Mutating a Minibinder Against a DUF72 Protein

The target is a DUF72 domain-containing protein from Pseudoalteromonas, possibly just one domain of it. All structures here are computed, and every outcome is a model's prediction of binding rather than a measurement.

Target sequence: MLYIGCPQWSSSAWKGNLFSRQCKNADMLSEYAQHFNSVEGNTSFYADPSPDTVLRWAASVPDEFKFTFKFHRRFSHELQLTNVQHELTNWLNLFAPLFEKTGQIMLQLPKAFAPQHLAKLAAFIDLLPKELNYGVEVRHPDFFKKGEAEIALNQLLMAHNINRIAMDTRALFAVKPTTEALIDAQLKKPHLPVHAIATGSQPMARFVIADLENDYKTFYQPW

Starting binder, 85 residues: MVYTIKLTTPFYVYIEPLDEGEDPSNAAVLGNVWVDDDGTLRISDRRSEDFEELAEKPSPLARLLSASFEAIVAILEAFLNRRRR

In silico complex, binder last:
């Protein structure tokens, strides 16, 4: 099954096209789910939802629909995966009503997460419930050099059936940044080689597209 | 050309337009996209000689997939390791 979607489901700019003109903010997720079978819920990286919000999300989509959520940035960026057992239990309990409609939970690691920190990742993985699916996105350049660091990362993830998330920003960095949106994206998004490695059974890829009409005409070659 | 990819496990693909408010319904149609009952994904390139114009407006999902199809095909084939010959 192919799950495909956007990194958000809410935008007032989509009223009158993807959404009906009368679409209210509270109805955006249910209208989004009429058109897509998945969404990357990026807001979970920045803020925990209320328990009532979690229940509303679960009720707003059909049973076949799958969310992908990020672990909150406090795990990866603030706590750096250390002493997280209590916070992790609380986060998992909060999201539990959504687990039947969750495809995988994404750990987005900062650029500062280097090969010497792999033991912290291994310890974090040991805390995770085995019945859920997970993905890891790394951003440190040493994981993209086909060296011992990348082999060690891939072996760790394979041992636990955890997906290594492929992030493809090649289209973004192939253009001159002529707008504020392009400039901001080129400053914030990683500029790394694309390594698509099946470390888990449910692969995930993320693309950033600068021009929906033409961006991938020049980048369709095999890795 | 028609790309035929059989998905035996779930695959997750997320496409971020540069403008976060950009409506995915506006994605250009670069090909036809359909999924068979057995989960086989079929994509035909609009630029190919065998392209057939759809009679109906493609869904927002089909538009987004079509606009990105070459990159999506490449990444799916990399994950499936189709080079085993």
């Amino acid at each position: 099954m192919l799950y495909i979607g956007c990194p958000q489901w809410s935008s007032s700019a989509w009223k009158g096209n993807l959404f009906s003109r009368q679409c209210k903010n509270a109805d955006m997720l249910s209208e989004y789910a009429q058109h897509f079978n998945s969404v990357e819920g990026n807001t979970s990286f920045y803020a925990d939802p209320s328990p009532d919000t979690v229940l509303r999300w679960a009720a707003s989509v059909p049973d076949e629909f799958k969310f992908t959520f990020k672990f909150h940035r406090r795990f990866s960026h603030e706590l750096q995966l250390t002493n997280v057992q209590h916070e992790l239990t609380n986060w998992l309990n909060l999201f539990a009503p959504l687990f039947e409609k969750t495809g995988q939970i994404m750990l987005q690691l900062p650029k500062a997460f280097a090969p010497q920190h792999l033991a912290k990742l291994a310890a974090f993985i040991d805390l995770l419930p085995k019945e859920l699916n997970y993905g890891v996105e790394v951003r440190h350049p040493d994981f993209f050099k086909k060296g011992e660091a990348e082999i060690a990362l891939n072996q760790l993830l394979m041992a636990h059936n955890i997906n290594r998330i492929a992030m493809d920003t090649r289209a973004l960095f192939a253009v001159k940044p002529t707008t504020e949106a392009l400039i901001d994206a080129q400053l914030k998004k990683p500029h790394l080689p694309v390594h698509a490695i099946a470390t888990g059974s449910q692969p995930m890829a993320r693309f950033v597209i600068a021009d929906l009409e033409n961006d991938y005409k020049t980048f369709y070659q095999p890795w | 050309m028609v790309y035929t990819i059989k998905l035996t496990t779930p695959f997750y693909v997320y496409i971020e337009p540069l403008d976060e408010g950009e409506d995915p319904s506006n994605a250009a149609v670069l090909g036809n996209v359909w999924v068979d009952d057995d989960g086989t994904l079929r994509i035909s390139d609009r630029r190919s000689e065998d392209f057939e114009e759809l009679a109906e407006k493609p869904s927002p999902l089909a538009r987004l997939l079509s606009a990105s199809f070459e990159a999506i095909v490449a990444i799916l084939e990399a994950f499936l390791n189709r080079r085993r010959r």

The binder lays a strand, Pro10 to Glu16, between two target strands, hydrogen-bonding to the backbone of Met1 to Gly5 on one side and Pro203 to Ile209 on the other. The following loop passes the target's Trp14 and Asn17, and a helix rests against the target's Ile4, Phe36 and Phe207. Each mutant is compared with the working design, the best one so far.

1. This mutant has tyrosine in place of Phe11 and asparagine in place of Glu22. Predicted binding is essentially unchanged, and the starting design stays. Tyr11 keeps the backbone bonds to the target's Met1 and Tyr3 and still leans on Pro203, so its hydroxyl appears to add little. Asn22 gives up contact with the target's Leu212 but retains the backbone bond to Trp14.

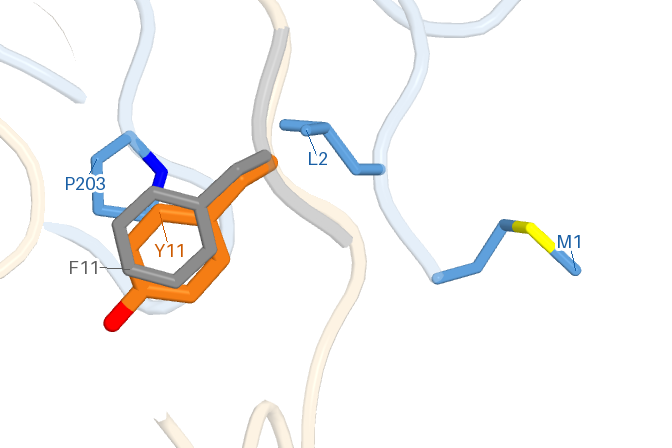
Tyrosine in place of Phe11 beside target Met1, Leu2 and Pro203, with the old side chain gray, the new one orange and the target's residues blue. Throughout, dashed lines are the polar contacts of just the one model drawn; the text counts only contacts that most of the models share.

2. With leucine in place of Val13, phenylalanine in place of Leu61, lysine in place of Ile75 and tyrosine in place of Phe79, predicted binding is greatly reduced. The model cannot place this mutant reliably. All four original residues make nonpolar contacts, Ile75 with the target's Ala196, Ala205 and Phe207. Burying a charge there could be costly, as could crowding the other three sites.

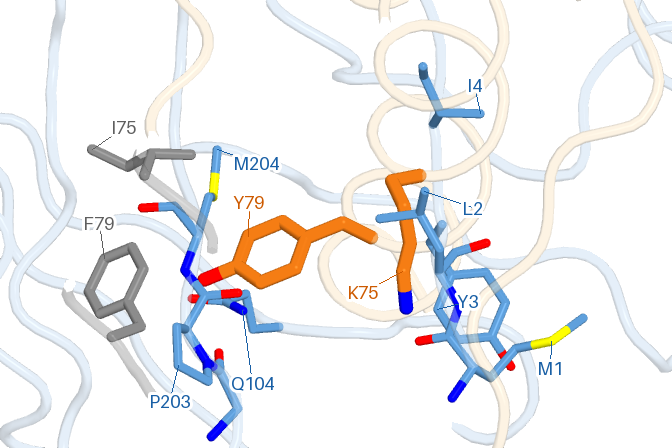
Tyrosine in place of Phe79 and lysine in place of Ile75, overlaid on the earlier design's pose near target Leu2, Ile4, Pro203 and Met204.

3. Asparagine in place of Tyr14 is paired with leucine in place of Phe79. Predicted binding is sharply reduced, and no dependable complex emerges. Tyr14 had hydrogen-bonded to the target's Ser38 and Thr68, while Phe79 covered Ala166, Ala196 to Ala198 and Pro203. Both replacements are smaller, but their effects cannot be separated.

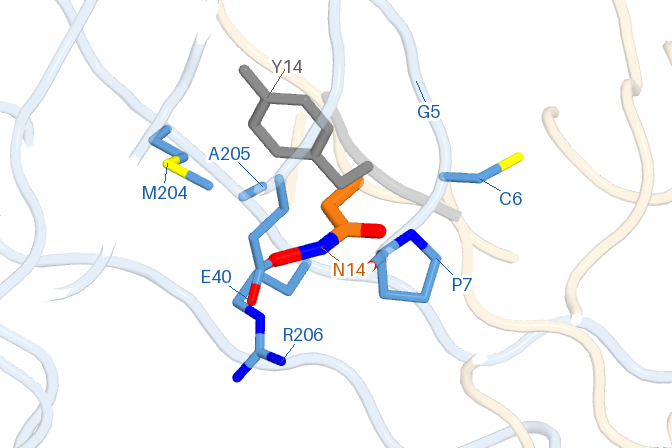
Asparagine in place of Tyr14, with target Gly5, Cys6, Glu40 and Arg206.

4. Leucine in place of Glu16, isoleucine in place of Ala27 and phenylalanine in place of Ala74 reduce predicted binding. The mutant's position is uncertain. Both alanines only graze the target, whereas Glu16 forms a salt bridge with its Lys189. Leucine cannot make that pairing, which may explain the loss.

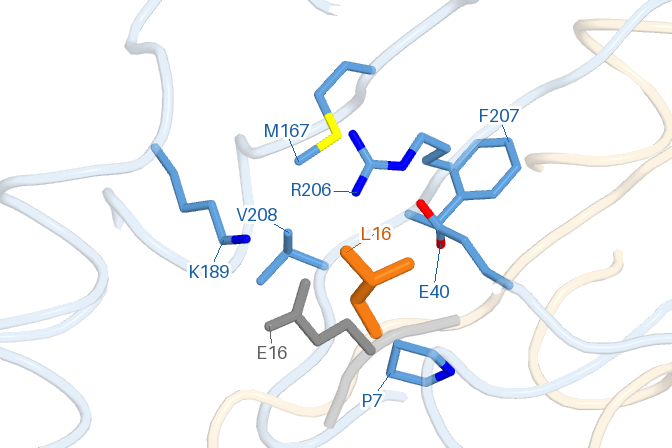
Leucine in place of Glu16, with target Pro7, Glu40, Lys189 and Arg206.

5. Asparagine in place of Tyr14 returns, now with serine in place of Ala71. Predicted binding is reduced, again without a trustworthy structure. Ala71 lies against the target's Phe207, where a hydroxyl may lack a partner, though either mutation could be responsible.

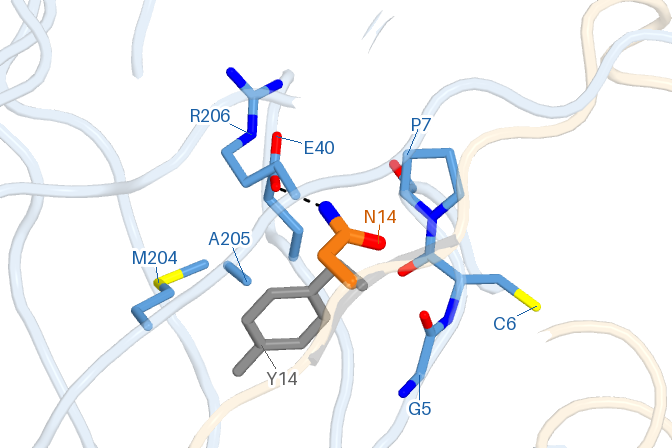
Asparagine in place of Tyr14, near target Gly5, Pro7, Glu40 and Met204.

6. The next mutant carries tyrosine in place of Phe11, lysine in place of Tyr14, isoleucine in place of Leu61 and arginine in place of Glu70. Predicted binding is much reduced, and the docking is unresolved. Tyr11 was tolerated earlier, and Glu70 hardly reaches the target. Suspicion falls on the lysine, which puts a charge amid the paired strands, and on Ile61, which reshapes the contact with the target's Ile4 and Phe36.

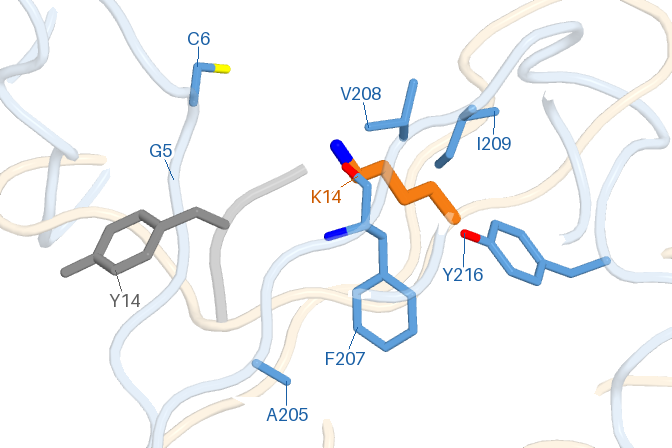
Lysine in place of Tyr14, overlaid on the earlier design's pose beside target Gly5, Ala205 and Phe207.

7. With methionine in place of Glu20, aspartate in place of Gly21, lysine in place of Ala28 and serine in place of Val29, predicted binding is improved. This becomes the working design. Glu20 had no lasting contact, but Met20 lies against the target's Pro7 and Gln8. Asp21 keeps the backbone bond to the target's Trp14 and adds a hydrogen bond to Ser11, which glycine has no side chain to supply. Lys28 makes new backbone bonds to the target's Leu212 and Tyr216, while Ser29 stays clear. A better-anchored loop is the likely explanation.

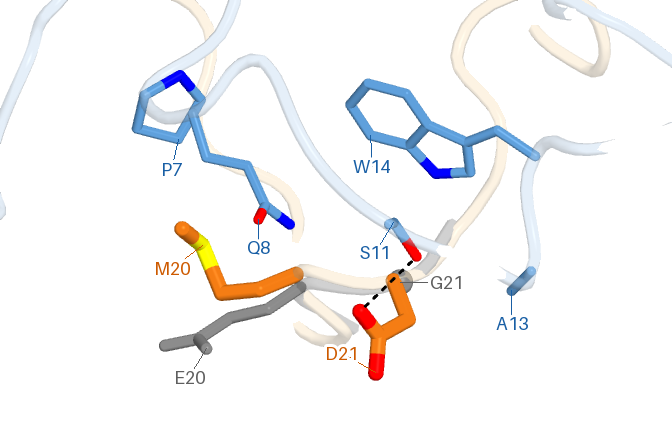
Aspartate in place of Gly21 and methionine in place of Glu20, with target Pro7, Gln8, Ser11 and Trp14.

8. Methionine in place of Tyr14, phenylalanine in place of Lys28, isoleucine in place of Leu61 and leucine in place of Phe79 leave predicted binding reduced. No convincing arrangement is found. Methionine cannot reproduce the tyrosine's bonds to the target's Ser38 and Thr68, and two nonpolar helix contacts change at once, so the cause remains open.

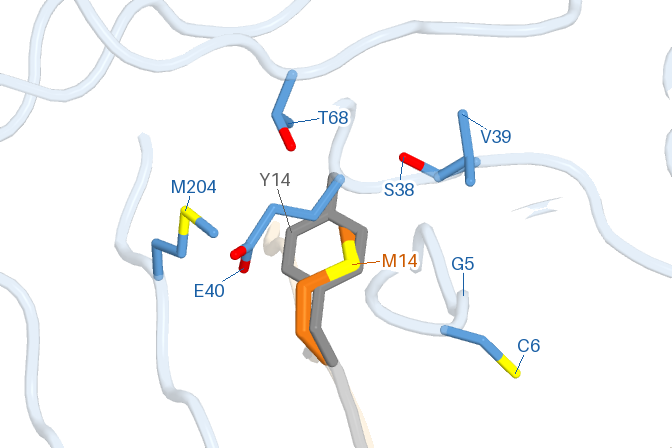
Methionine in place of Tyr14, among target Ser38, Val39, Glu40 and Thr68.

9. This mutant has glutamate in place of Asp21, glutamate in place of Ser25, alanine in place of Ser66 and proline in place of Ala78. Predicted binding is severely reduced, with no settled placement. Ala78 touches the target's Trp223 from within the helix, which proline may disrupt because it lacks a backbone amide hydrogen. The longer Glu21 might also overshoot the target's Ser11.

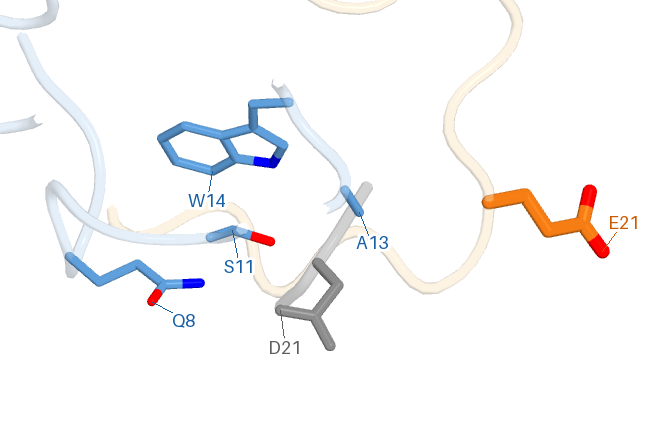
Glutamate in place of Asp21, overlaid on the earlier design's pose near target Gln8, Ser11 and Trp14.

10. Valine in place of Leu18 and aspartate in place of Leu30 improve predicted binding, and both join the working design. Val18 keeps the backbone bond to the target's Ile209 and the contacts with Ala181 and Ala210, trading Leu182 for Ala185. A compact side chain may suit this alanine-lined spot. Asp30 loses contact with the target's Tyr216 and approaches the like-charged Asp215, so its contacts do not explain the gain. Nearby, the binder's Glu22 acquires a bond to the backbone of the target's Glu213.

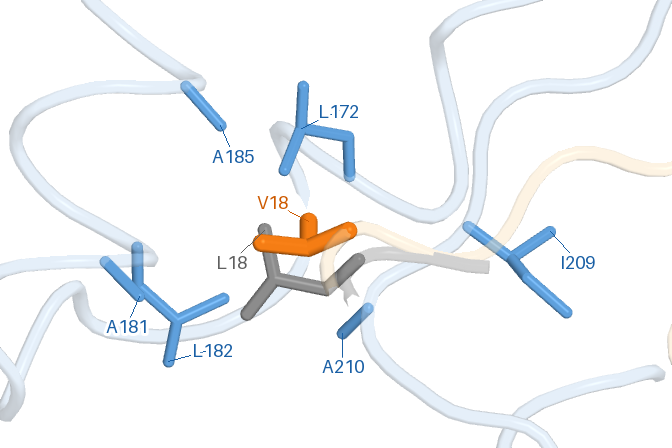
Valine in place of Leu18, with target Ala181, Leu182, Ala185 and Ile209.

11. Given phenylalanine in place of Pro17 and asparagine in place of Val35, the binder shows greatly reduced predicted binding. Its orientation is left in doubt. Val35 only brushes the target's Leu2, though it may support the binder's own fold. Pro17 rests on the target's Leu212, and its ring may fix the backbone where strand gives way to loop.

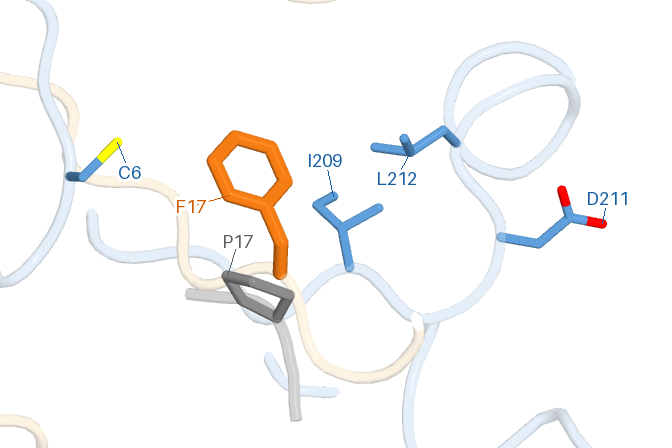
Phenylalanine in place of Pro17, beside target Cys6, Ile209, Asp211 and Leu212.

12. Asparagine in place of Tyr14 appears with alanine in place of Pro60 and serine in place of Arg82. Predicted binding is improved, and all three are carried forward. Asn14 gives up the bonds to the target's Ser38 and Thr68, but reaches the backbone of Gly5 and Cys6 and preserves the strand pairing. Ala60 keeps the target's His35 and Phe36 while losing Leu18. Ser82 bonds to the backbone of the target's Ala198, where arginine used Ala196. Asn14 can therefore be accommodated, and the losses in mutants 3 and 5 may reflect its partner mutations or the earlier background.

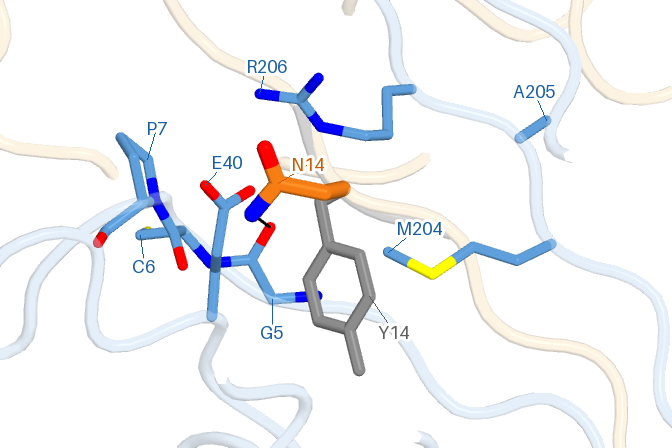
Asparagine in place of Tyr14, with target Gly5, Cys6, Glu40 and Ala205.

13. With isoleucine in place of Pro10, isoleucine in place of Phe69 and threonine in place of Phe79, predicted binding is sharply reduced. The model offers no firm complex. Pro10 had touched the target's Tyr3 and Gln202, and Phe69 its Trp223. Threonine seems too small and polar to fill the broad patch under Phe79. Every replacement of that ring has accompanied a loss, although none was made alone.

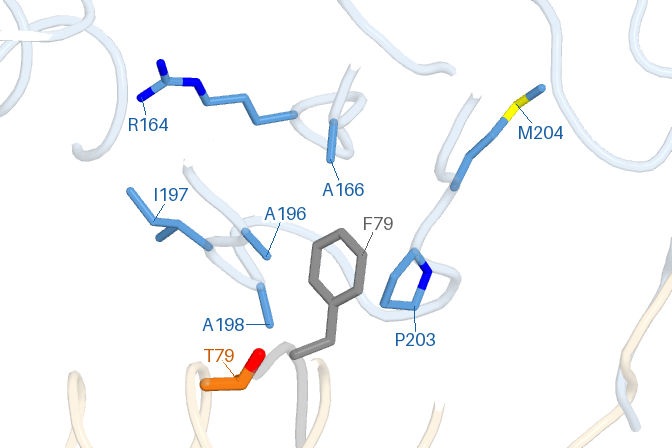
Threonine in place of Phe79, overlaid on the earlier design's pose among target Ala166, Ala196, Ile197 and Pro203.

14. Glutamine in place of Asn26 is combined with isoleucine in place of Phe69. Predicted binding is improved, making this the working design. Asn26 had been scarcely in contact, whereas the longer Gln26 hydrogen-bonds to the target's Asn17. Ile69 meets the target's Tyr216 instead of Trp223, and the binder's Ile15 regains contact with Phe207. Either mutation may contribute, and Ile69 now seems an unlikely cause of the previous loss.

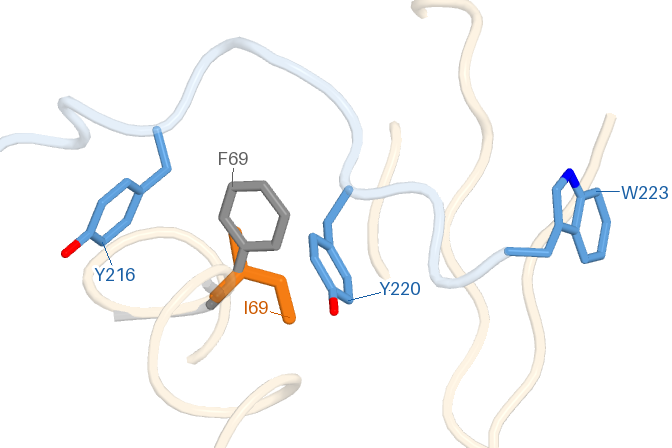
Isoleucine in place of Phe69, with target Tyr216, Tyr220 and Trp223.

15. This mutant takes phenylalanine in place of Pro17, alanine in place of Asp37, phenylalanine in place of Leu41 and leucine in place of Arg83. Predicted binding is much reduced. Phe17 keeps the target's Leu212 but trades Asp211 for Ile209, and the binder's Ile15 and Met20 lose Phe207 and Pro7 respectively. Leu83 touches the target's Ala198 but lacks arginine's bond to the Ser201 backbone. Contacts at binder positions 37 and 41 are unaltered.

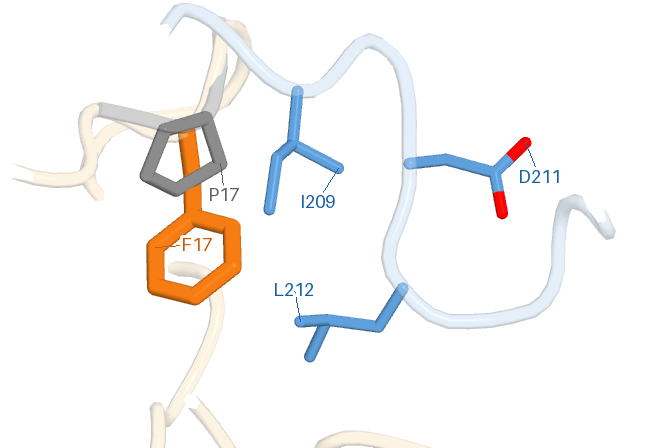
Phenylalanine in place of Pro17, with target Ile209, Asp211 and Leu212.

16. Phenylalanine in place of Pro17, together with phenylalanine in place of Ser66, greatly reduces predicted binding. Phe66 finds no lasting contact, and serine had only skimmed the target. Phe17 again leaves the target's Asp211, this time touching Cys6, and the binder's Ile15 again loses Phe207. All three Phe17 mutants fare much worse with different partners, which suggests that the bulky ring, or the loss of proline's rigidity, unsettles the end of the strand.

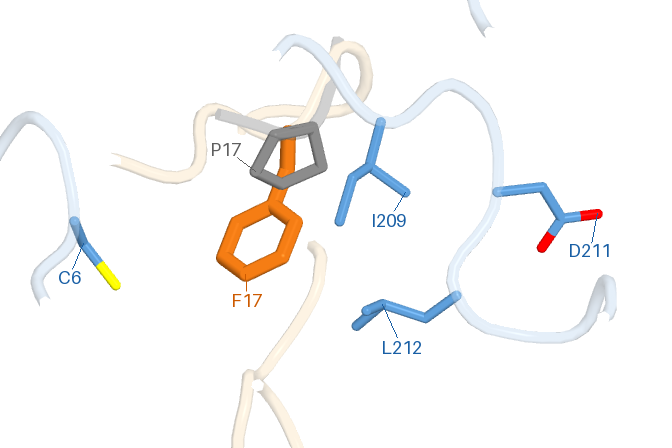
Phenylalanine in place of Pro17, near target Cys6, Asp211 and Leu212.

The best design is mutant 14, which accumulates the mutations of mutants 7, 10, 12 and 14. Its interface is modelled with confidence, and its predicted binding is greatly improved over the start.

Final binder: MVYTIKLTTPFYVNIEPVDMDEDPSQAKSDGNVWVDDDGTLRISDRRSEDFEELAEKPSALARLLSASIEAIVAILEAFLNSRRR

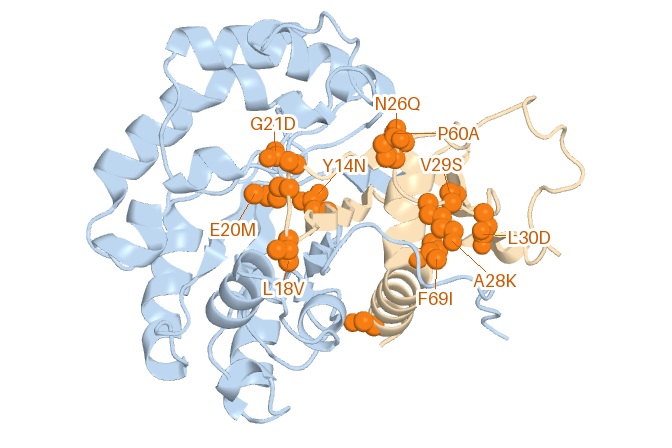
The final complex, with the target pale blue, the binder pale orange and the side chains that differ from the start as orange spheres.

The predictions favor a binder whose residues 11 to 16 pair with both target strands. Position 14 accepts tyrosine or, in the later designs, asparagine, which finally bonds to the target's Glu40 and Thr68. They favor an acid at 16 facing the target's Lys189 and Arg206, proline at 17 and a compact nonpolar residue at 18. In the loop, the preferred combination has methionine at 20 against the target's Pro7, with polar side chains at 21 and 26 for its Ser11 and Asn17.

Along the helix, they favor nonpolar residues at 61 and 64 against the target's Ile4 and Phe36, at 69 against Tyr216, and at 71 and 75 against Phe207, with phenylalanine kept at 79. They weigh against phenylalanine at 17, lysine at 14 or 75, and proline at 78. Because every mutant combines several changes, each of these preferences remains an inference.